# Replacements in a nanobody against ribosomal protein uS10

The target was uS10, a protein of the small ribosomal subunit.

Target sequence: MQNQRIRIRLKAFDHRLIDQSTSEIVETAKRTGAQVRGPIPLPTRKERFTILISPHVNKDARDQYEIRTHKRLVDIVKPTEKTVDALMRLDLAAGVDVQISLG

Starting nanobody (VHH): QVQLQESGGGLVQAGGSLRLSCAASGNVSNLHTGGWYRQAPGKEREFVAGILGDYPSAADSVKGRFTISRDNAKNTVYLQMNSLKPEDTAVYYCAALDNRTFVTYWGQGTQVTVSS

Predicted structure:
């Protein structure tokens, strides 16, 4: 209870969106008097898949696509009442998956 | 996707008590942060109390009088309001933050009226 922290994991396909959202969280927490550790980039997840461009089975015209999932970790240490209010009001851009846990 | 339903509001005399409940339904598996806000006529919606995991907090104006708690088995957040004052008259809204998507859901509000 006394040493609780808010751990925030962010995932996004667009590195610009994740960095923007991470910055908003960090700045918001700092304004409320909380201590912030990070952001820490985590290993990028890569997934590859093939899409057939032509419906013909024997066509060699194929595209390979790679989806990259960027990840960031932010710890908010010593959250205050203002921190809880600020996080409840924060409006992040779509396309960023945010997971919050308490430790 | 998540629906919040407040209950427990009403009319009460100054010095009295009310207990507000906020029941969550739908995809509730990641609702670990909850809160209560209020809005009096002509004023901005203000923070009343919040609970982050097991860490409760309350605004200075209600500290010592209002207590927030949560029953995880029922997916319900409570606000116990004691020693009520006419200044506490407002529409009370519950809020829940989905800790995975960072989306905040809001209830429709419940009226609390404190008569002098």
């Amino acid at each position: 209870m006394q040493n609780q922290r808010i751990r925030i994991r962010l995932k996004a396909f667009d590195h610009r969106l994740i960095d923007q959202s991470t910055s908003e969280i960090v700045e918001t927490a700092k304004r409320t008097g909380a201590q912030v550790r990070g952001p820490i980039p985590l290993p990028t997840r890569k997934e590859r898949f093939t899409i057939l461009i032509s419906p013909h089975v024997n066509k060699d015209a194929r595209d390979q696509y790679e989806i990259r999932t960027h990840k960031r970790l932010v710890d908010i240490v010593k959250p205050t009442e203002k921190t809880v209010d600020a996080l409840m009001r924060l409006d992040l851009a779509a396309g960023v998956d945010v997971q919050i846990s308490l430790g | 996707q998540v629906q919040l339903q407040e209950s427990g509001g009403g009319l009460v005399q100054a010095g009295g008590s009310l207990r507000l409940s906020c029941a969550a339904s739908g995809n509730v598996s990641n609702l670990h942060t909850g809160g209560w806000y209020r809005q009096a006529p002509g004023k901005e919606r203000e923070f009343v109390a919040g609970i982050l995991g097991d860490y409760p907090s309350a605004a200075d104006s209600v500290k010592g009088r209002f207590t927030i708690s949560r029953d995880n088995a029922k997916n319900t957040v409570y606000l116990q309001m004691n020693s009520l004052k006419p200044e506490d008259t407002a529409v009370y809204y519950c809020a829940a933050l989905d800790n995975r998507t960072f989306v905040t859901y809001w209830g429709q509000g419940t009226q609390v009226t404190v008569s002098s």

The site comprised a helical face from Glu81 to Arg89, strand residues Ile6 and Asp97 to Leu102, and nearby loops. Numbering is sequential along each chain rather than following an antibody scheme. All structures and binding changes came from computational prediction, not from laboratory measurement.

The starting nanobody, the first lead, had no reliable modelled pose.

## 1. T33I + G53D + N99D

Under T33I + G53D + N99D, predicted binding was worse. Neither this variant nor the start docked convincingly, so contacts offered no explanation. The start remained the current lead.

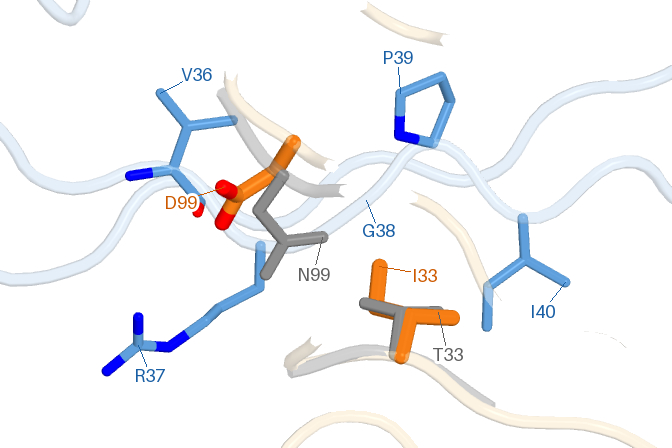
Overlay of N99D and T33I near target Val36 to Ile40, with old side chains gray, new ones orange and target residues blue. Here and below, any dashes link polar atoms that lie close in one sampled model; only those that persist from model to model count as bonds in the text.

## 2. T33I + P56T

T33I + P56T seemed to enhance predicted affinity. A pose emerged, with Ile33 in CDR1 against target Ile100 and Leu102, while Thr56 in CDR2 made no consistent contact. Isoleucine plausibly suited this nonpolar strand surface better than threonine, although removing the proline could also have helped. Both replacements were carried forward.

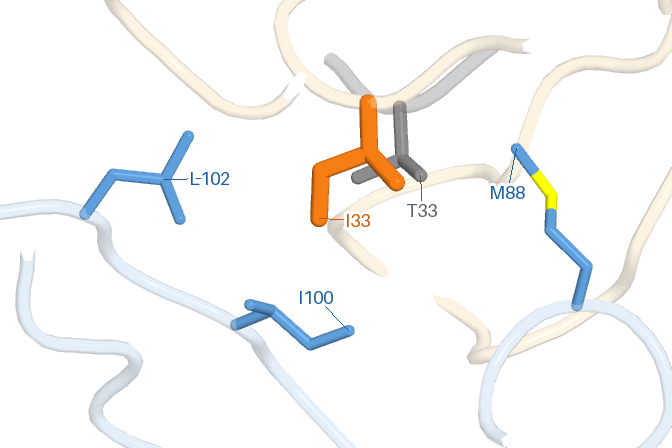
T33I beside target Met88, Ile100 and Leu102.

## 3. L52I + N99Q + R100S

With L52I + N99Q + R100S, the modelled association improved greatly. Ile52 in CDR2 still met target Ile6 and Leu102 but exchanged Pro79 for Val84. In CDR3, the longer Gln99 kept the backbone pairing with target Ile100 and added a side-chain hydrogen bond to that backbone. Ser100, like the arginine, only grazed the strand. All three were kept, their contributions unresolved.

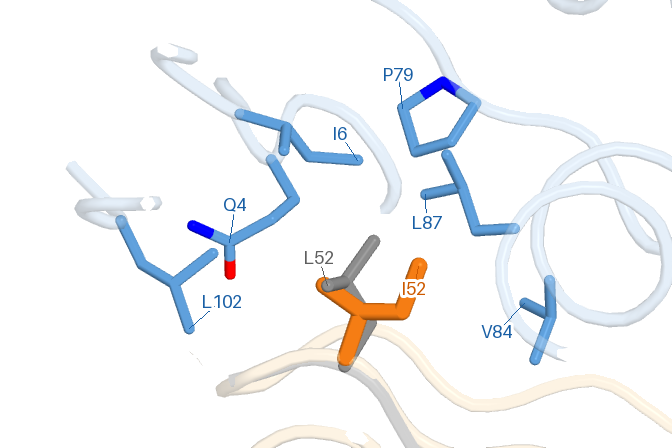
L52I among target Ile6, Pro79, Val84 and Leu102.

## 4. H32A + G53E

Once H32A + G53E was introduced, the predicted interaction was strengthened. Both positions had been marginal; now Ala32 rested on target Ile100, and Glu53 lay against target Ser101 and Leu102, hydrogen bonding to the latter's backbone. The binder's Ile33 left target Leu102 and gained Leu87 and Met88, suggesting that the smaller residue at 32 let CDR1 resettle. This became the current lead.

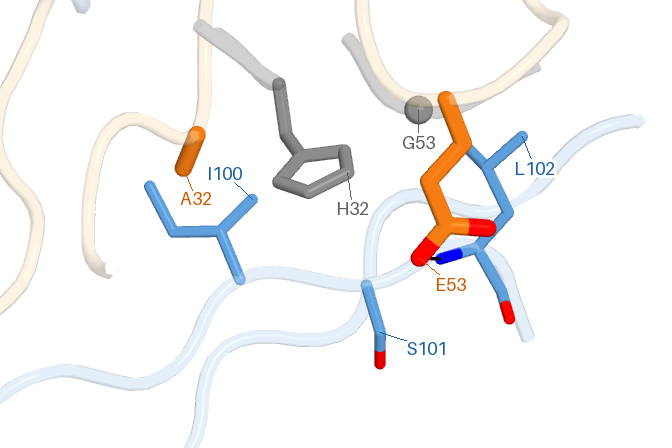
Overlay of G53E and H32A along target Ile100, Ser101 and Leu102.

## 5. A32L + I33L + Q99V

Under A32L + I33L + Q99V, predicted binding was much worse, and no dependable pose remained. Valine could not reproduce the binder glutamine's side-chain hydrogen bond, and Leu32 may have crowded target Ile100. The lead stood.

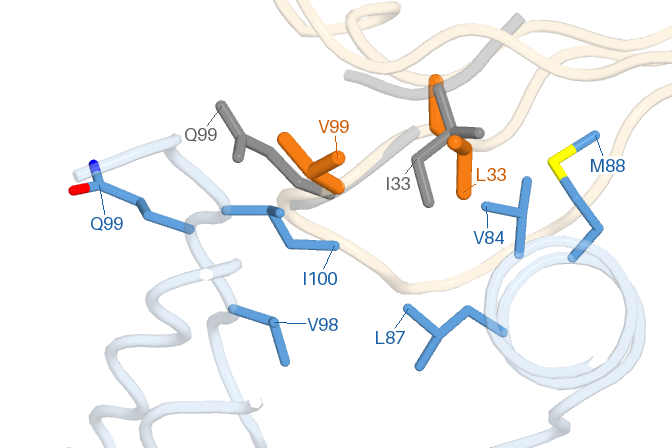
Q99V and I33L near target Leu87, Met88 and Val98 to Ile100.

## 6. G35A + Y55F + F102Y

G35A + Y55F + F102Y left predicted affinity about intact. Ala35 reached target Met88, and Tyr102 added a hydrogen bond to the target Leu87 backbone. Phe55, lacking a hydroxyl, lost the bond to the target Pro79 backbone. Gains and losses may have cancelled, and nothing was adopted.

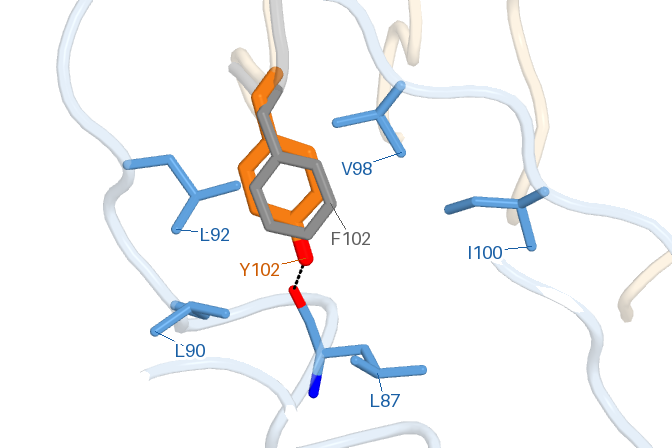
F102Y among target Leu87, Leu90, Leu92 and Val98.

## 7. A58Y + F102W

With A58Y + F102W, the modelled association held. Trp102 retained phenylalanine's contacts with target Leu90, Leu92 and Val98, added Leu87 and Ile100, and hydrogen bonded to the target backbone. Tyr58 stayed peripheral, while the binder's Tyr55 lost its hydrogen bond. The larger ring fitted without net benefit, leaving the lead unchanged.

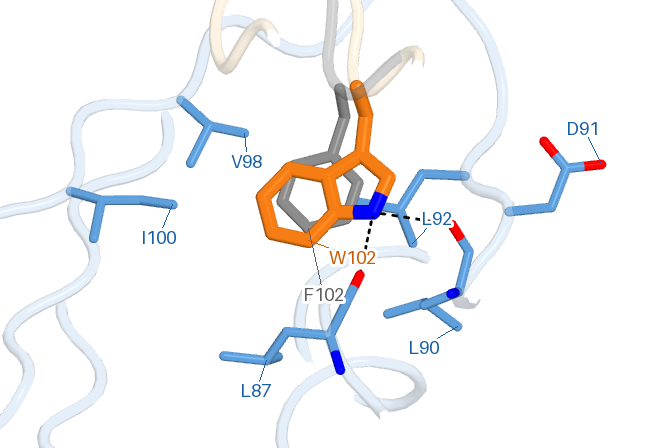
F102W among target Leu87, Leu90, Leu92, Val98 and Ile100.

## 8. I33L + S57V + Q99D

Once I33L + S57V + Q99D was made, the predicted interaction was severely undermined. None of the three kept a stable contact, where the originals had engaged the target's helix and strand. Asp99, shorter than glutamine and unable to donate a side-chain hydrogen bond, was one plausible cause. The variant was discarded.

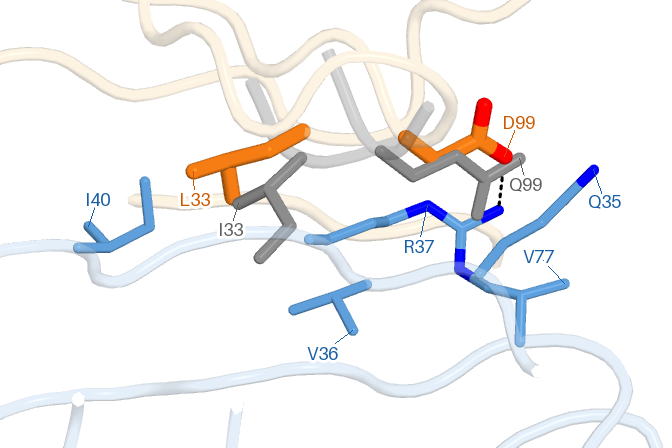
Overlay of Q99D and I33L near target Gln35, Val36, Arg37 and Ile40.

## 9. I52L + Q99D + F102W

Under I52L + Q99D + F102W, predicted binding was far worse, with no trustworthy pose. Trp102 had been tolerated and Leu52 had docked in an earlier lead, so suspicion fell mainly on Asp99. The lead was retained.

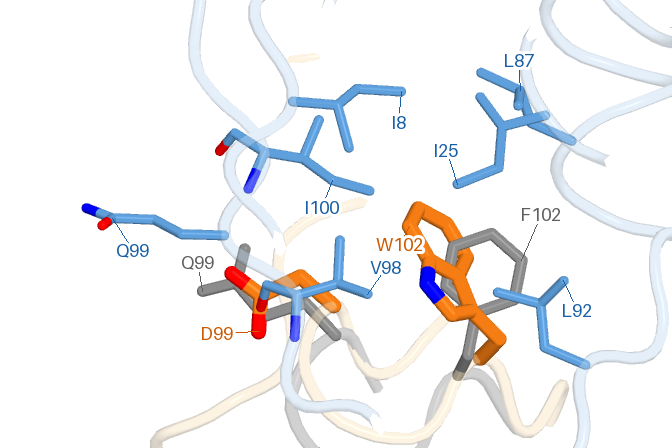
Overlay of F102W and Q99D near target Leu92 and Val98 to Ile100.

## 10. D54R + Y55L + A58Q

D54R + Y55L + A58Q had little effect on predicted affinity. Arg54 settled against target Leu102. Leu55 gave up target Pro79 and its hydrogen bond but reached Ile6, and Gln58 hardly met the target. This stretch of CDR2 appeared permissive, even of a charge reversal. The lead stayed.

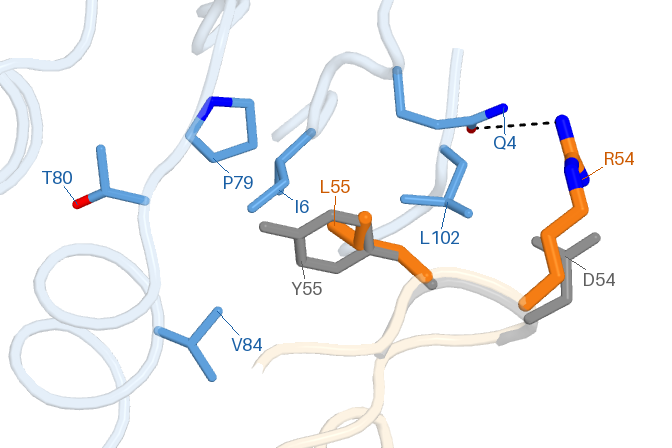
Y55L and D54R near target Gln4, Ile6, Pro79 and Leu102.

## 11. E53D + L97S

With E53D + L97S, the modelled association deteriorated sharply and the pose became uncertain. The shorter Asp53 may have fallen short of the target Leu102 backbone. The binder's Leu97 had only brushed the target, but may have supported CDR3 in a way serine could not. Neither was kept.

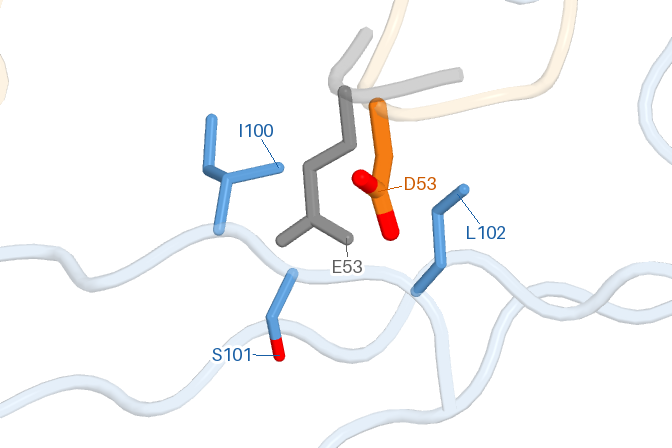
Overlay of E53D beside target Ile100, Ser101 and Leu102.

## 12. I33Y + Y55L

Once I33Y + Y55L was introduced, the predicted interaction was badly weakened, leaving no reliable pose. Leu55 had been tolerated in variant 10, which implicated Tyr33. Its ring was probably too bulky for the space between target Leu87, Met88 and Ile100. The variant was dropped.

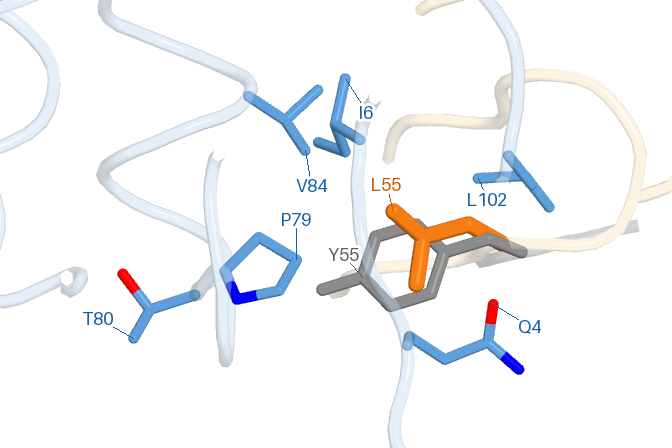
Overlay of Y55L near target Gln4, Ile6, Pro79 and Leu102.

## 13. Y55R + F102L

Under Y55R + F102L, predicted binding was much worse. Arg55 preserved the hydrogen bond to the target Pro79 backbone but lost Gln4. The binder's new Leu102 lost target Leu90, and its Ile33 lost target Ile100. Leucine may have underfilled the aromatic ring's pocket, though the added charge could also have hurt. The lead stood.

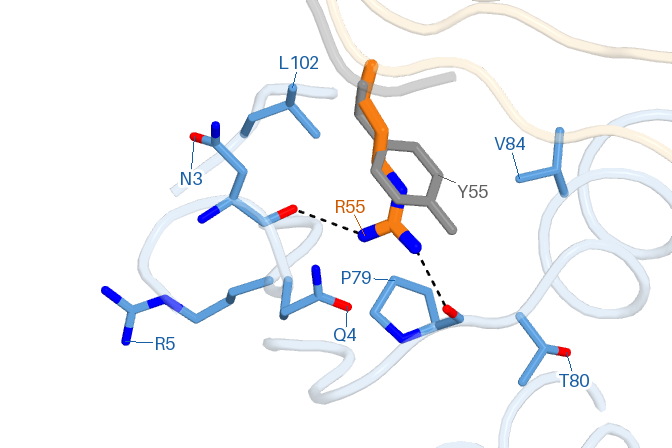
Y55R near target Gln4, Pro79 and Leu102.

## 14. A58T + A59P

A58T + A59P left predicted affinity essentially as it was. Both CDR2 positions merely skimmed target Glu81 before and after, which probably explained the tolerance. Nearby contacts rearranged without net gain, and the pair was not adopted.

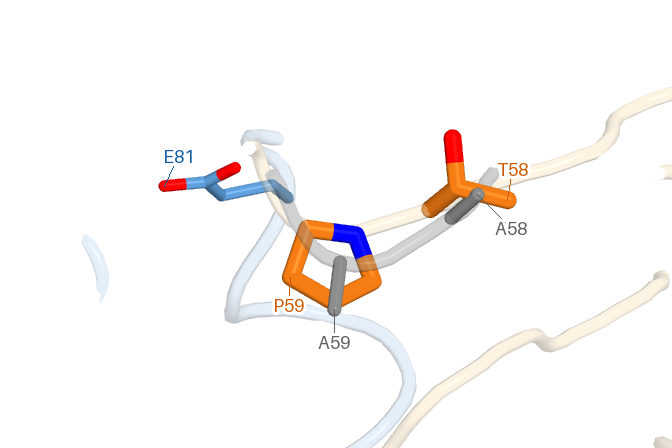
A58T and A59P beside target Glu81.

## 15. G35L + F102V

With G35L + F102V, the modelled association deteriorated greatly, and docking became unreliable. Val102 likely covered too little of target Leu90, Leu92 and Val98. Leu35 may also have crowded target Met88, which alanine had already reached. The lead was unchanged.

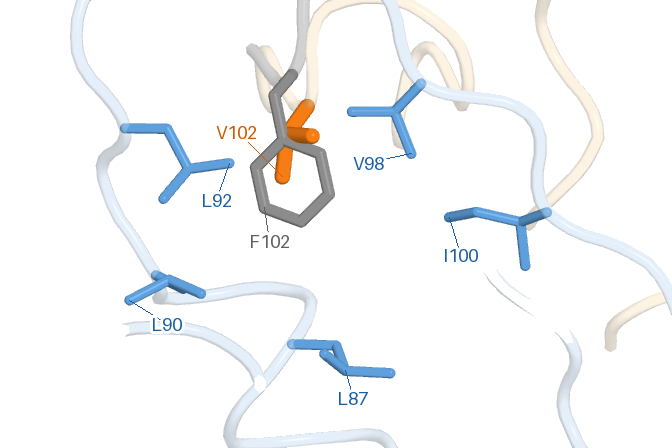
Overlay of F102V among target Leu90, Leu92 and Val98.

## 16. I33L + Y55G

Once I33L + Y55G was made, the predicted interaction was preserved at about the lead's level. Leu33 kept target Leu87 and Met88, trading Ile100 for Val84. Gly55 surrendered tyrosine's packing and hydrogen bond, which thus seemed dispensable. The result also made Leu33 an unlikely sole cause of the losses in variants 5 and 8. The lead remained.

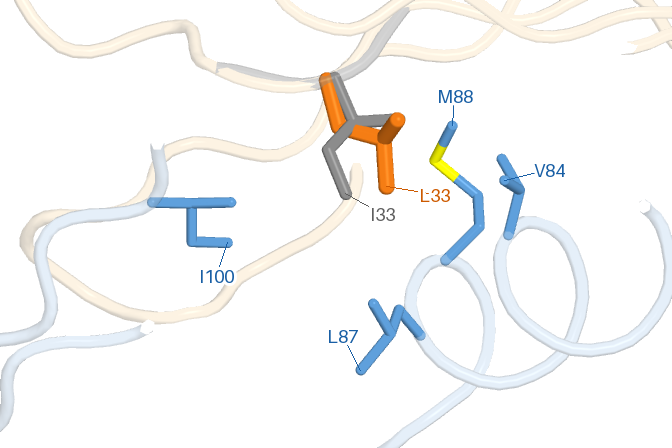
I33L among target Val84, Leu87, Met88 and Ile100.

## 17. E53I + L97F

Under E53I + L97F, predicted binding was far worse. Ile53 still lay against target Ser101 and Leu102 but lost the hydrogen bond, while Phe97 gained contact with target Ile100. Extra nonpolar contact apparently could not replace the polar bond, or the ring strained CDR3. Both were set aside.

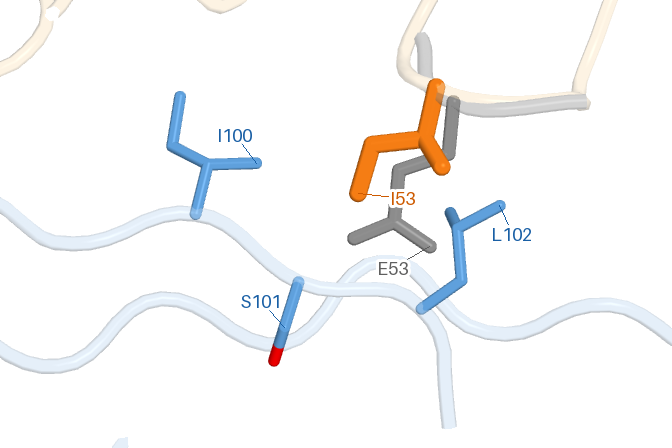
E53I beside target Ile100, Ser101 and Leu102.

## 18. A58Y + Q99D

A58Y + Q99D sharply diminished predicted affinity, and no credible pose remained. Tyr58 had been tolerated in variant 7, so Asp99 was again implicated. Besides lacking a hydrogen-bond donor, its side chain may have been repelled by target Asp97. The lead was kept.

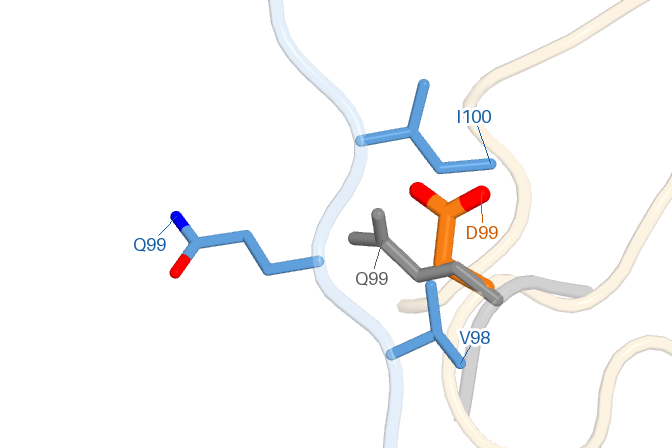
Overlay of Q99D along target Val98, Gln99 and Ile100.

## 19. A58F + L97V

With A58F + L97V, the modelled association deteriorated severely and lost its defined pose. Position 58 had accepted tyrosine, glutamine and threonine, pointing to Val97. The original leucine's slight contacts with target Met88 and Ile100 did not explain this, but a role in shaping CDR3 might. The variant was not adopted.

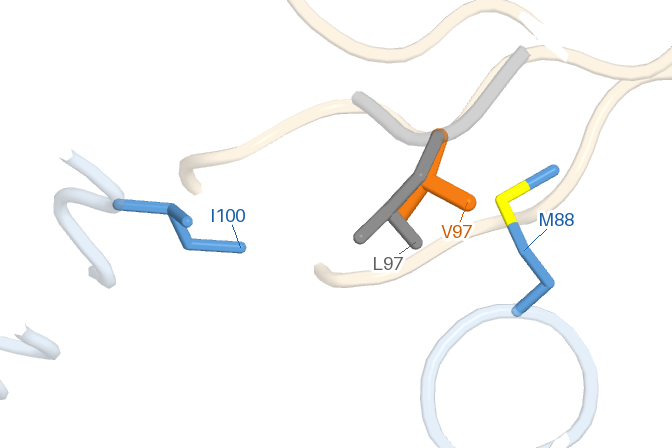
Overlay of L97V near target Met88 and Ile100.

## The resulting design

Variant 4 was best overall, with a confident modelled interface and far better predicted binding than the start. It carried H32A + T33I + L52I + G53E + P56T + N99Q + R100S.

Final sequence: QVQLQESGGGLVQAGGSLRLSCAASGNVSNLAIGGWYRQAPGKEREFVAGIIEDYTSAADSVKGRFTISRDNAKNTVYLQMNSLKPEDTAVYYCAALDQSTFVTYWGQGTQVTVSS

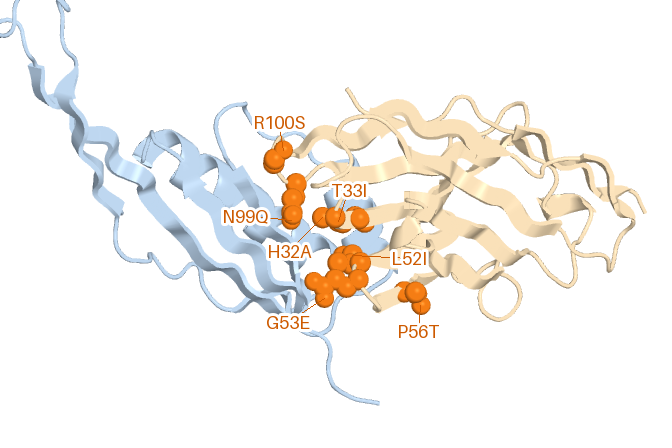
The whole final complex, with the target pale blue, the binder pale orange and side chains differing from the start as orange spheres.

## What the predictions favored

The predictions favored nonpolar packing between the target's helix and strand, with hydrogen bonds along the strand backbone. On the binder, that meant small Ala32 over target Ile100, isoleucine or leucine at 33 against target Leu87 and Met88, and Ile52 against target Ile6 and Leu102. An aromatic ring at 102 suited target Leu90, Leu92 and Val98. Gln99 and Glu53 provided long polar side chains reaching the target backbone. The binder's unvaried Tyr37, Arg45, Phe47 and Thr104 also engaged the helix.

Binder positions 54, 55, 58 and 59 were comparatively forgiving. The predictions argued against Asp99 most consistently, and also against Tyr33, smaller aliphatic residues at 102, leucine at 32 or 35, and replacing Glu53 or Leu97. Every variant combined replacements, so these individual preferences remained inferences.